User: The target is a bacterial iron-only hydrogenase system regulator: MDKENSRIAVIGIIIENREMAGRVNELLHQYSEFIIGRMGIPYEKKQVNIISVVLDAPSDVISALAGKMGRLPGVSSKAIYSRESSSEKTRGKEKGTEGDSQDGK

The starting nanobody, numbered sequentially along its chain, is: EVQLVESGGGLVQPGGSLRLSCAASGRTISTYAMGWFRQAPGQEREFVALITSSGDATDYSDSAKGRFTISRDNAKNTVYLQMNSLKPEDTGVYFCAAYSRSRGRYSYWGQGTQVTVSS

Predicted starting complex, target first:
């Protein structure tokens, strides 16, 4: 049966190279169907942008987005995962969930 | 209800290629993220690839990166998995799945298509 469940995760993103802000926003847009919340702080004292995003997504999606962010020059990214899937438990290795606007469209 | 039917599996020698298709019916898949999974005998089903509903982003398992490509054609209501440089370890039944955001899981699955990589 279905073995793939969503996880709740928070990805923290620190943009030290402010030229990358557009690239970060593009990535967030590409994954917008999995994002349930976002907060951003342009912190002038340290010349960084700080973004926190909350996802409800398969774990493979969460890790892929965090990895893509972290490969951008001057961008740091780290994910914090919930301990359990948002709809089902998985064993051994955590796995993820999804976005589905179908039922109304 | 989305109904998914995979095709394109078969027997192929190591190093060969196959293109799997996942034909959807009952409802358009244009609003679903779509995934491919595989299951070898005696093993749990494992993630292979995902493409977002728009097609703007794709994600792959470590074993698939660089060799497999997921794509979608929303006009044909179909998802594809191009598999290159196949290895015996890729042998298994490949499943297409549609991700249900409202249920928080892959809720619609095909019956699978067999891929066998053997000399």
């Amino acid at each position: 049966m279905d073995k793939e469940n969503s996880r709740i995760a928070v990805i923290g993103i620190i943009i030290e190279n402010r030229e990358m802000a557009g690239r970060v926003n593009e990535l967030l847009h590409q994954y917008s169907e999995f994002i349930i919340g976002r907060m951003g702080i342009p912190y002038e004292k340290k010349q960084v942008n700080i973004i926190s995003v909350v996802l409800d997504a398969p774990s493979d999606v969460i890790s892929a987005l965090a990895g893509k962010m972290g490969r951008l020059p001057g961008v740091s990214s780290k994910a914090i995962y919930s301990r359990e899937s948002s709809s089902e438990k998985t064993r051994g290795k955590e796995k993820g969930t999804e976005g589905d606007s179908q039922d109304g469209k | 209800e989305v109904q998914l039917v995979e095709s394109g599996g078969g027997l192929v020698q190591p190093g060969g290629s196959l293109r799997l298709s996942c034909a959807a019916s009952g409802r358009t898949i244009s609003t679903y993220a779509m995934g491919w999974f595989r299951q070898a005998p005696g093993q749990e089903r494992e993630f292979v690839a995902l493409i977002t509903s728009s097609g703007d982003a794709t994600d792959y398992s470590d074993s698939a990166k660089g060799r497999f490509t997921i794509s979608r054609d929303n006009a044909k209501n179909t998802v594809y998995l191009q598999m290159n440089s196949l290895k015996p370890e890729d042998t298994g039944v490949y499943f297409c799945a549609a991700y249900s955001r409202s249920r928080g899981r892959y809720s619609y699955w095909g019956q699978g298509t067999q891929v066998t990589v053997s000399s």

Reply: Every structure and binding outcome here is a computational prediction, not a measurement.

User: Evaluate Y32L/Y99D/R101L against the starting design. In CDR1, Y32 touches target D100. In CDR3, Y99 lies against target F34 and P58, and R101 hydrogen-bonds to the backbone of target E33.

Reply: It probably underperforms by a wide margin, with no reliable binding pose. Aspartate likely suits the nonpolar F34/P58 patch poorly, and leucine's side chain cannot hydrogen-bond, but the three effects are inseparable.

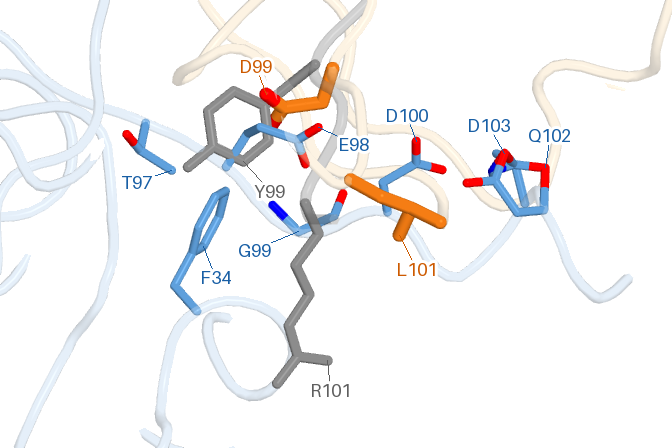
Y99D and R101L overlaid on the earlier pose near target F34 and D100, with old side chains gray, new ones orange and target residues blue. Each close-up shows one of several predicted models, with close polar atoms joined by dashes; the text counts only contacts that most of the models share.

User: How would T31G/L50Q/Y106R change engagement? T31 grazes target K105, L50 in CDR2 rests on target V61, and Y106 in CDR3 meets target E4 and P58.

Reply: Predicted engagement weakens sharply, and no clear pose emerges. Putting polar groups against valine and proline may spoil the packing.

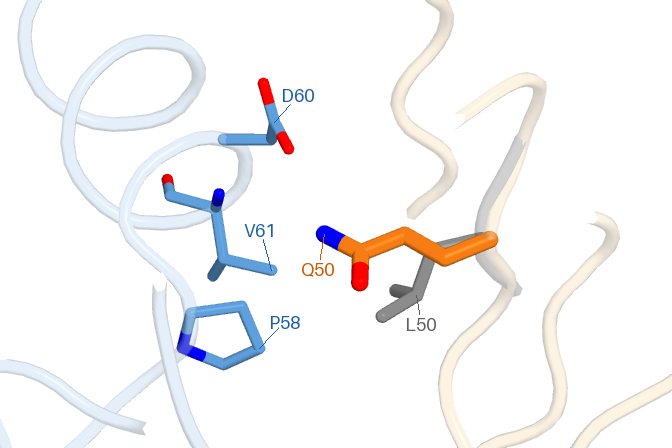
L50Q overlaid on the earlier pose near target P58, D60 and V61.

User: Does G104T/R105Q in CDR3 improve binding? The backbone of G104 hydrogen-bonds with target S6, while R105 brushes target E4 and N5.

Reply: No, a large regression is predicted, without a dependable pose. A branched threonine may disturb the close backbone pairing that glycine allows, though the lost positive charge could also matter.

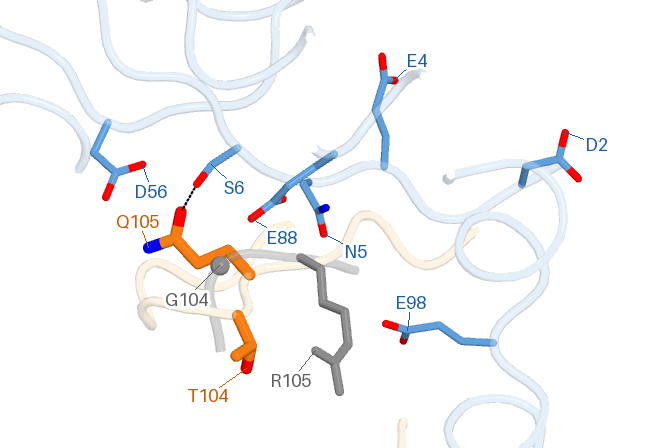
G104T and R105Q near target E4, N5 and S6.

User: A33V/S53A/Y99I would impair recognition. True? A33 in CDR1 just reaches target E33 and F34, S53 in CDR2 hydrogen-bonds to that E33, and Y99 covers the F34/P58 patch.

Reply: True, predicted recognition suffers badly and the pose is uncertain. The design gives up a hydrogen-bonding hydroxyl at 53 and a ring at 99 while adding bulk at 33, and any of these could be responsible.

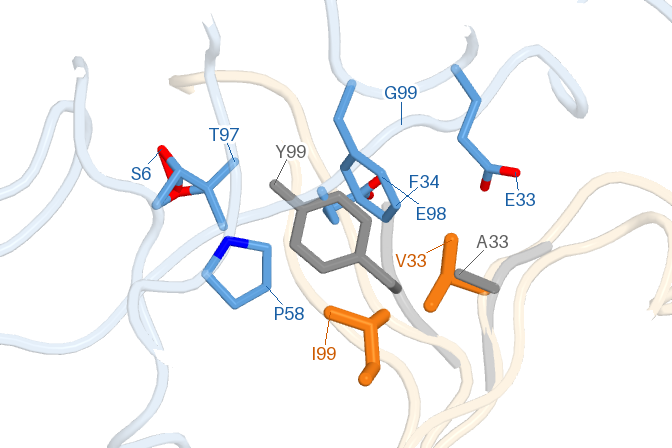
A33V and Y99I overlaid on the earlier pose near target E33, F34 and P58.

User: Is Y99F alone, at the same target patch, a stronger binder, a weaker one or no change?

Reply: A much weaker binder in the prediction, with no trustworthy pose. Only a hydroxyl is removed, and it has no evident hydrogen-bond partner on the target, so the contacts do not explain this.

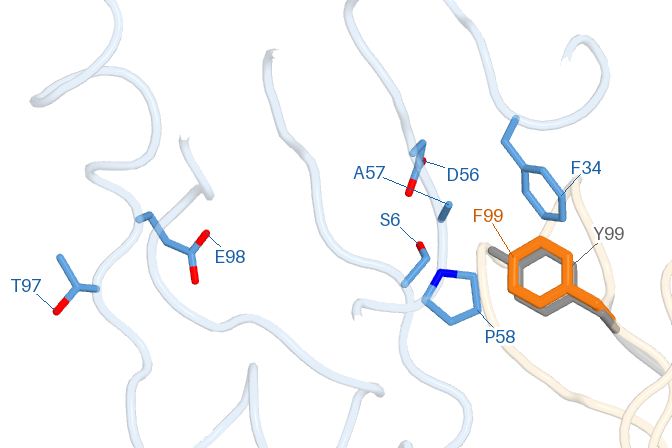
Y99F near target S6, F34 and P58.

User: Evaluate R101L alone. The arginine lies along target E33 and bonds to its backbone.

Reply: It probably falls far short of the starting design, and no firm pose is found. The likely cost is losing a long, positive hydrogen-bond donor beside an acidic residue.

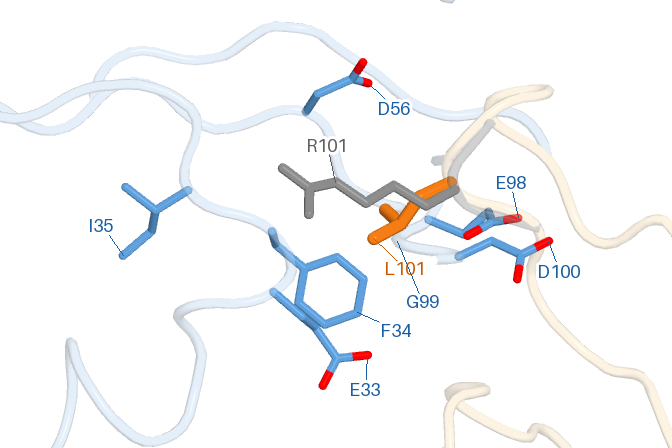
R101L overlaid on the earlier pose near target E33 and F34.

User: How would A33F change engagement? The alanine makes only faint contact with target E33 and F34.

Reply: Modelled engagement drops steeply, leaving no convincing pose. There may be room here for only a small side chain.

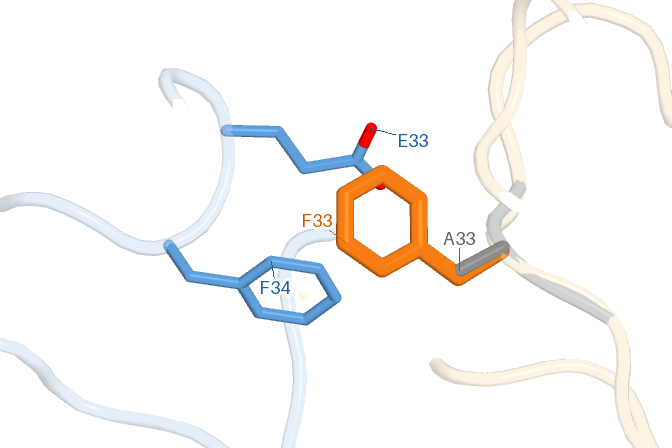
A33F overlaid on the earlier pose near target E33 and F34.

User: Does T28S improve binding? This CDR1 threonine has no lasting contact with the target.

Reply: Yes, an improvement is predicted, making this the best design so far. The pose shifts, but serine makes no lasting contact either, so any benefit is presumably indirect.

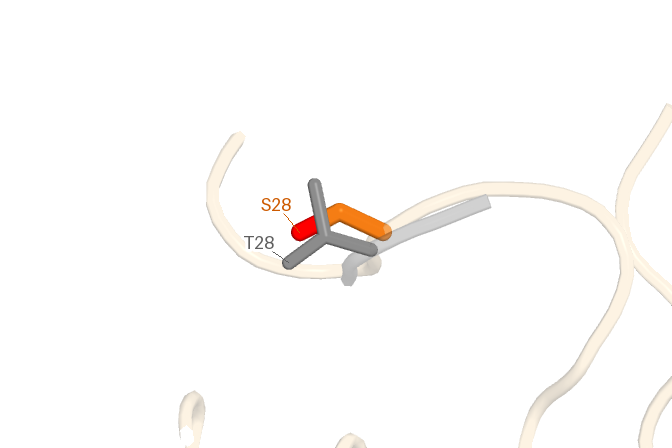
T28S, with no target residue close enough to be drawn.

User: Adding D56A/Y99F/R105K would impair recognition. True? D56 in CDR2 touches target Q30, Y99 now meets target S6 as well as F34 and P58, and R105 touches target N5.

Reply: Not true; predicted recognition improves, and all three mutations join T28S in the best design so far. Each new residue keeps the same partners in a shifted pose, so no single one can be credited. Y99F does badly alone in the starting design, which suggests its effect depends on the surrounding sequence.

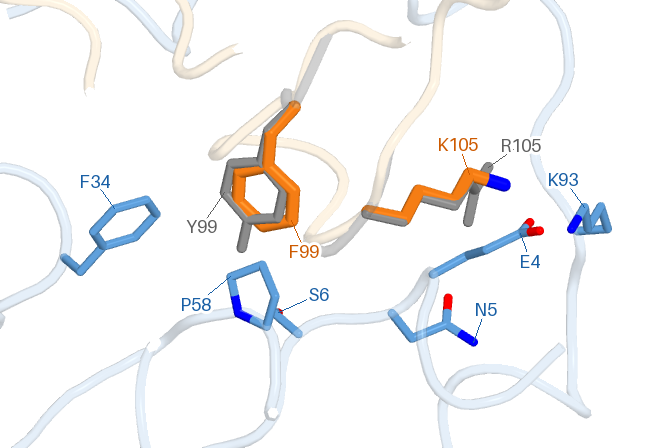
Y99F and R105K near target N5, S6, F34 and P58, with the old binder overlaid on the new pose.

User: Sort S53R/G104T as stronger, weaker or unchanged. S53 hydrogen-bonds to target E33, and G104 to target S6.

Reply: Far weaker, by prediction, with no settled pose. Arginine's charge complements glutamate, but both mutations enlarge small residues that bond through their backbones, which may push the partners apart.

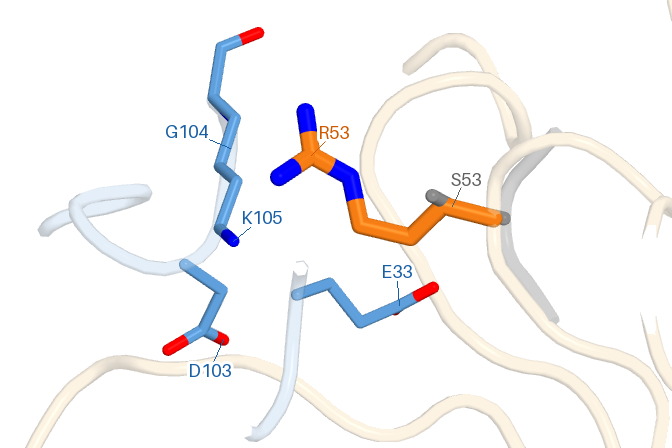
S53R overlaid on the earlier pose near target E33.

User: Evaluate L50K/R103Y. L50 rests on target V61, while R103 in CDR3 touches target E94 and hydrogen-bonds to target T97.

Reply: It probably does much worse than the best design so far, and its pose is unreliable. Like glutamine, lysine may be too polar for V61, though neither is tried alone and losing R103 could contribute.

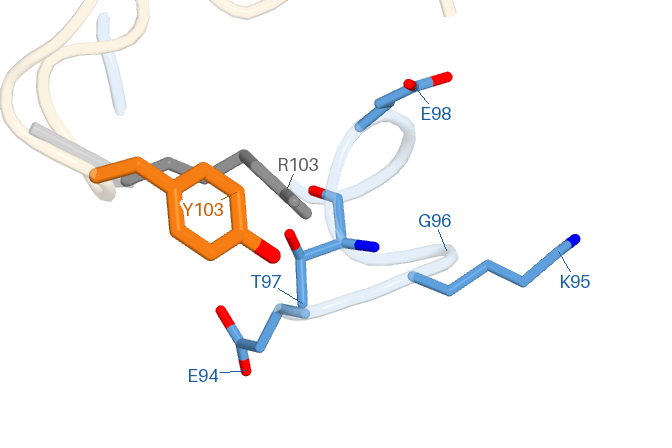
R103Y overlaid on the earlier pose near target E94 and T97.

User: How would Y106P change engagement? Y106 lies against target E4 and P58, and now pairs its backbone with that of E4.

Reply: It greatly weakens predicted engagement. P106 hardly reaches E4, and in the shifted pose binder F99 and G104 lose contacts with target S6, while R101 loses its bond to target E33. New packing by binder A33 and F47 does not compensate. Proline lacks both the aromatic ring and a backbone NH, which plausibly loosens the hold on the target's N-terminal loop.

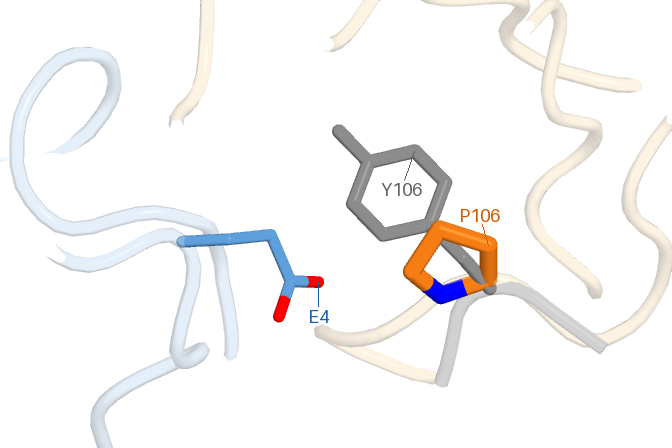
Y106P near target E4, with the old binder overlaid on the new pose.

User: Does T58A/S102E improve binding? T58 in CDR2 bonds to target K68 through its backbone, and S102 in CDR3 now has no consistent target contact.

Reply: Yes, the prediction improves, and both mutations enter the best design so far. A58 keeps the K68 bond, which needs no particular side chain, and E102 finds no consistent partner. The pose shifts, but these contacts leave the gain unexplained.

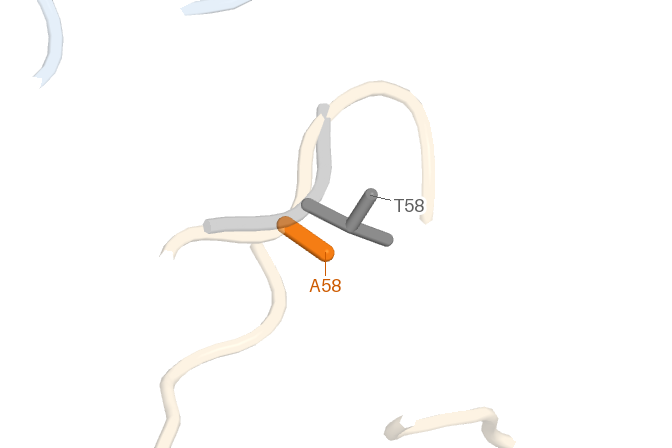
T58A, with no target residue near enough to be drawn.

User: A56D/A57F/Y106F would impair recognition. True? In CDR2, A56 touches target Q30 and A57 touches target Y31, while Y106 holds target E4 and P58.

Reply: True, modelled recognition is severely impaired. D56 leaves Q30, F57 spans Q30 and Y31, and F106 trades E4 for F34. The pose moves and gains some packing, but binder R45 loses a salt bridge to target E4, and binder D59 loses packing with target Y31 and A64. The bulky F57 or the missing hydroxyl at 106 may displace these anchors.

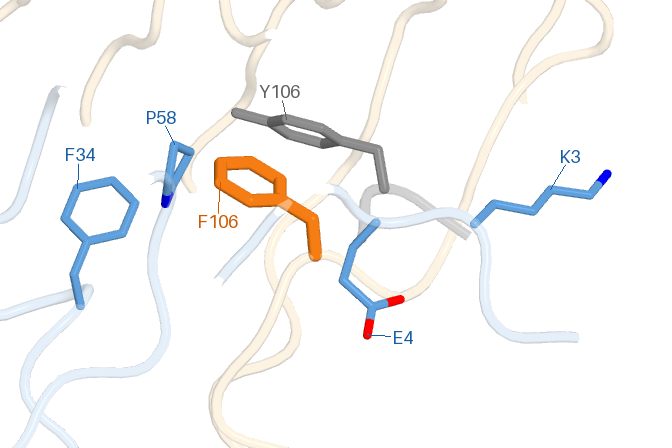
Y106F near target E4, F34 and P58.

User: Sort A57G/F99L as stronger, weaker or unchanged. A57 sits against target Y31, and F99 against target S6, F34 and P58.

Reply: A weaker binder is predicted. G57 only skims Q30 and Y31, and L99 keeps F34 and P58 but loses S6. Binder T52 picks up Y31, yet the two smaller residues probably fill the interface less well.

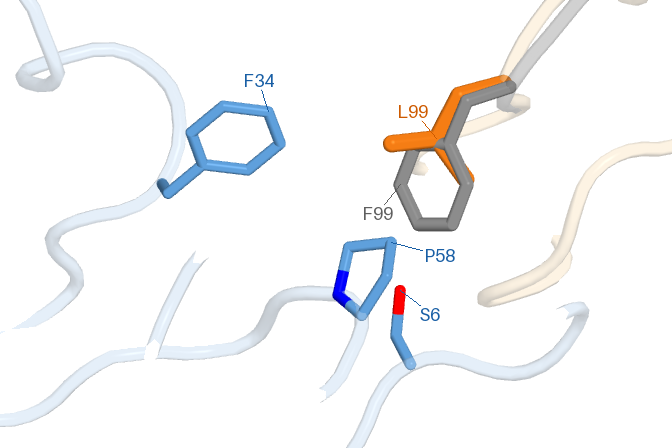
F99L near target S6, F34 and P58.

User: Evaluate R101Y. The arginine still contacts target E33 and bonds to its backbone.

Reply: It probably underperforms heavily, with no credible pose. Both leucine and tyrosine do badly here as single mutations, suggesting that arginine's charge and reach matter.

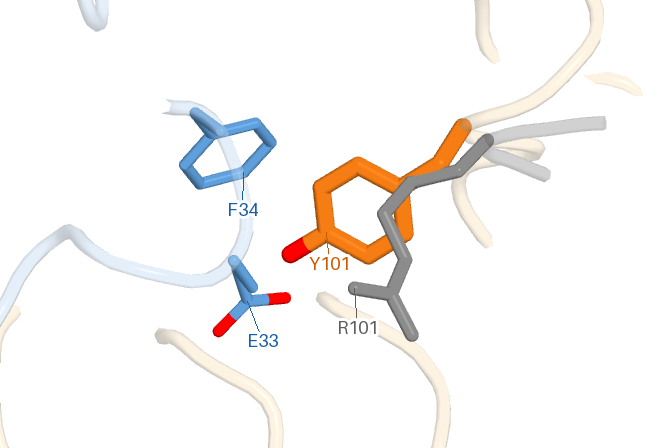
R101Y overlaid on the earlier pose near target E33 and F34.

User: How would S54Y/F99H/G104N change engagement? S54 in CDR2 grazes target E33, F99 covers target S6, F34 and P58, and G104 bonds with S6.

Reply: Predicted engagement falls sharply, and the pose is unresolved. A more polar ring at 99 or added bulk at 54 or 104 could each be the cause.

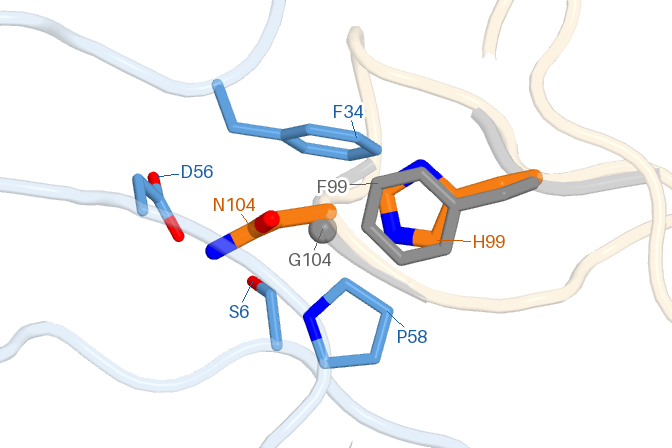
F99H and G104N overlaid on the earlier pose near target S6, F34 and P58.

User: Which design is best overall, and what does this target want?

Reply: The best carries T28S/D56A/T58A/Y99F/S102E/R105K, and is predicted to bind far better than the start, with a confidently modelled interface: EVQLVESGGGLVQPGGSLRLSCAASGRSISTYAMGWFRQAPGQEREFVALITSSGAAADYSDSAKGRFTISRDNAKNTVYLQMNSLKPEDTGVYFCAAFSRERGKYSYWGQGTQVTVSS

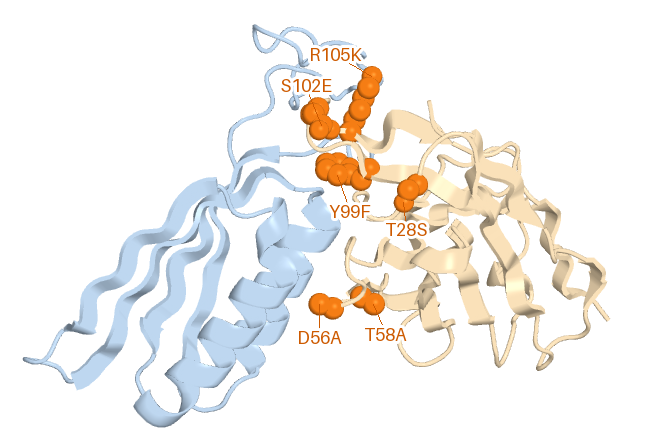
The final complex, with the target pale blue, the binder pale orange and side chains that differ from the start as orange spheres.

On the target's helical surface, the predictions favor arginine at binder position 101 and serine at 53, both bonding to target E33. They favor nonpolar packing from L50 on target V61 and from an aromatic residue at 99 on target F34 and P58, with phenylalanine's success depending on context. Small alanines at 56 and 57 meet target Q30 and Y31. Binder D59, never varied, bonds to target Y31 and forms a salt bridge with target K68.

Along the target's N-terminal loop, they favor G104 and Y106 pairing backbones with target S6 and E4, with K105 against target N5 and framework R45 forming a salt bridge to E4.

Single mutations argue against replacing R101, a large ring at 33 and proline at 106. Evidence against polar residues at 50, larger ones at 57 or 104, and replacing S53 comes only from combinations. The predicted gains all come from designs that preserve the main contacts while the pose adjusts.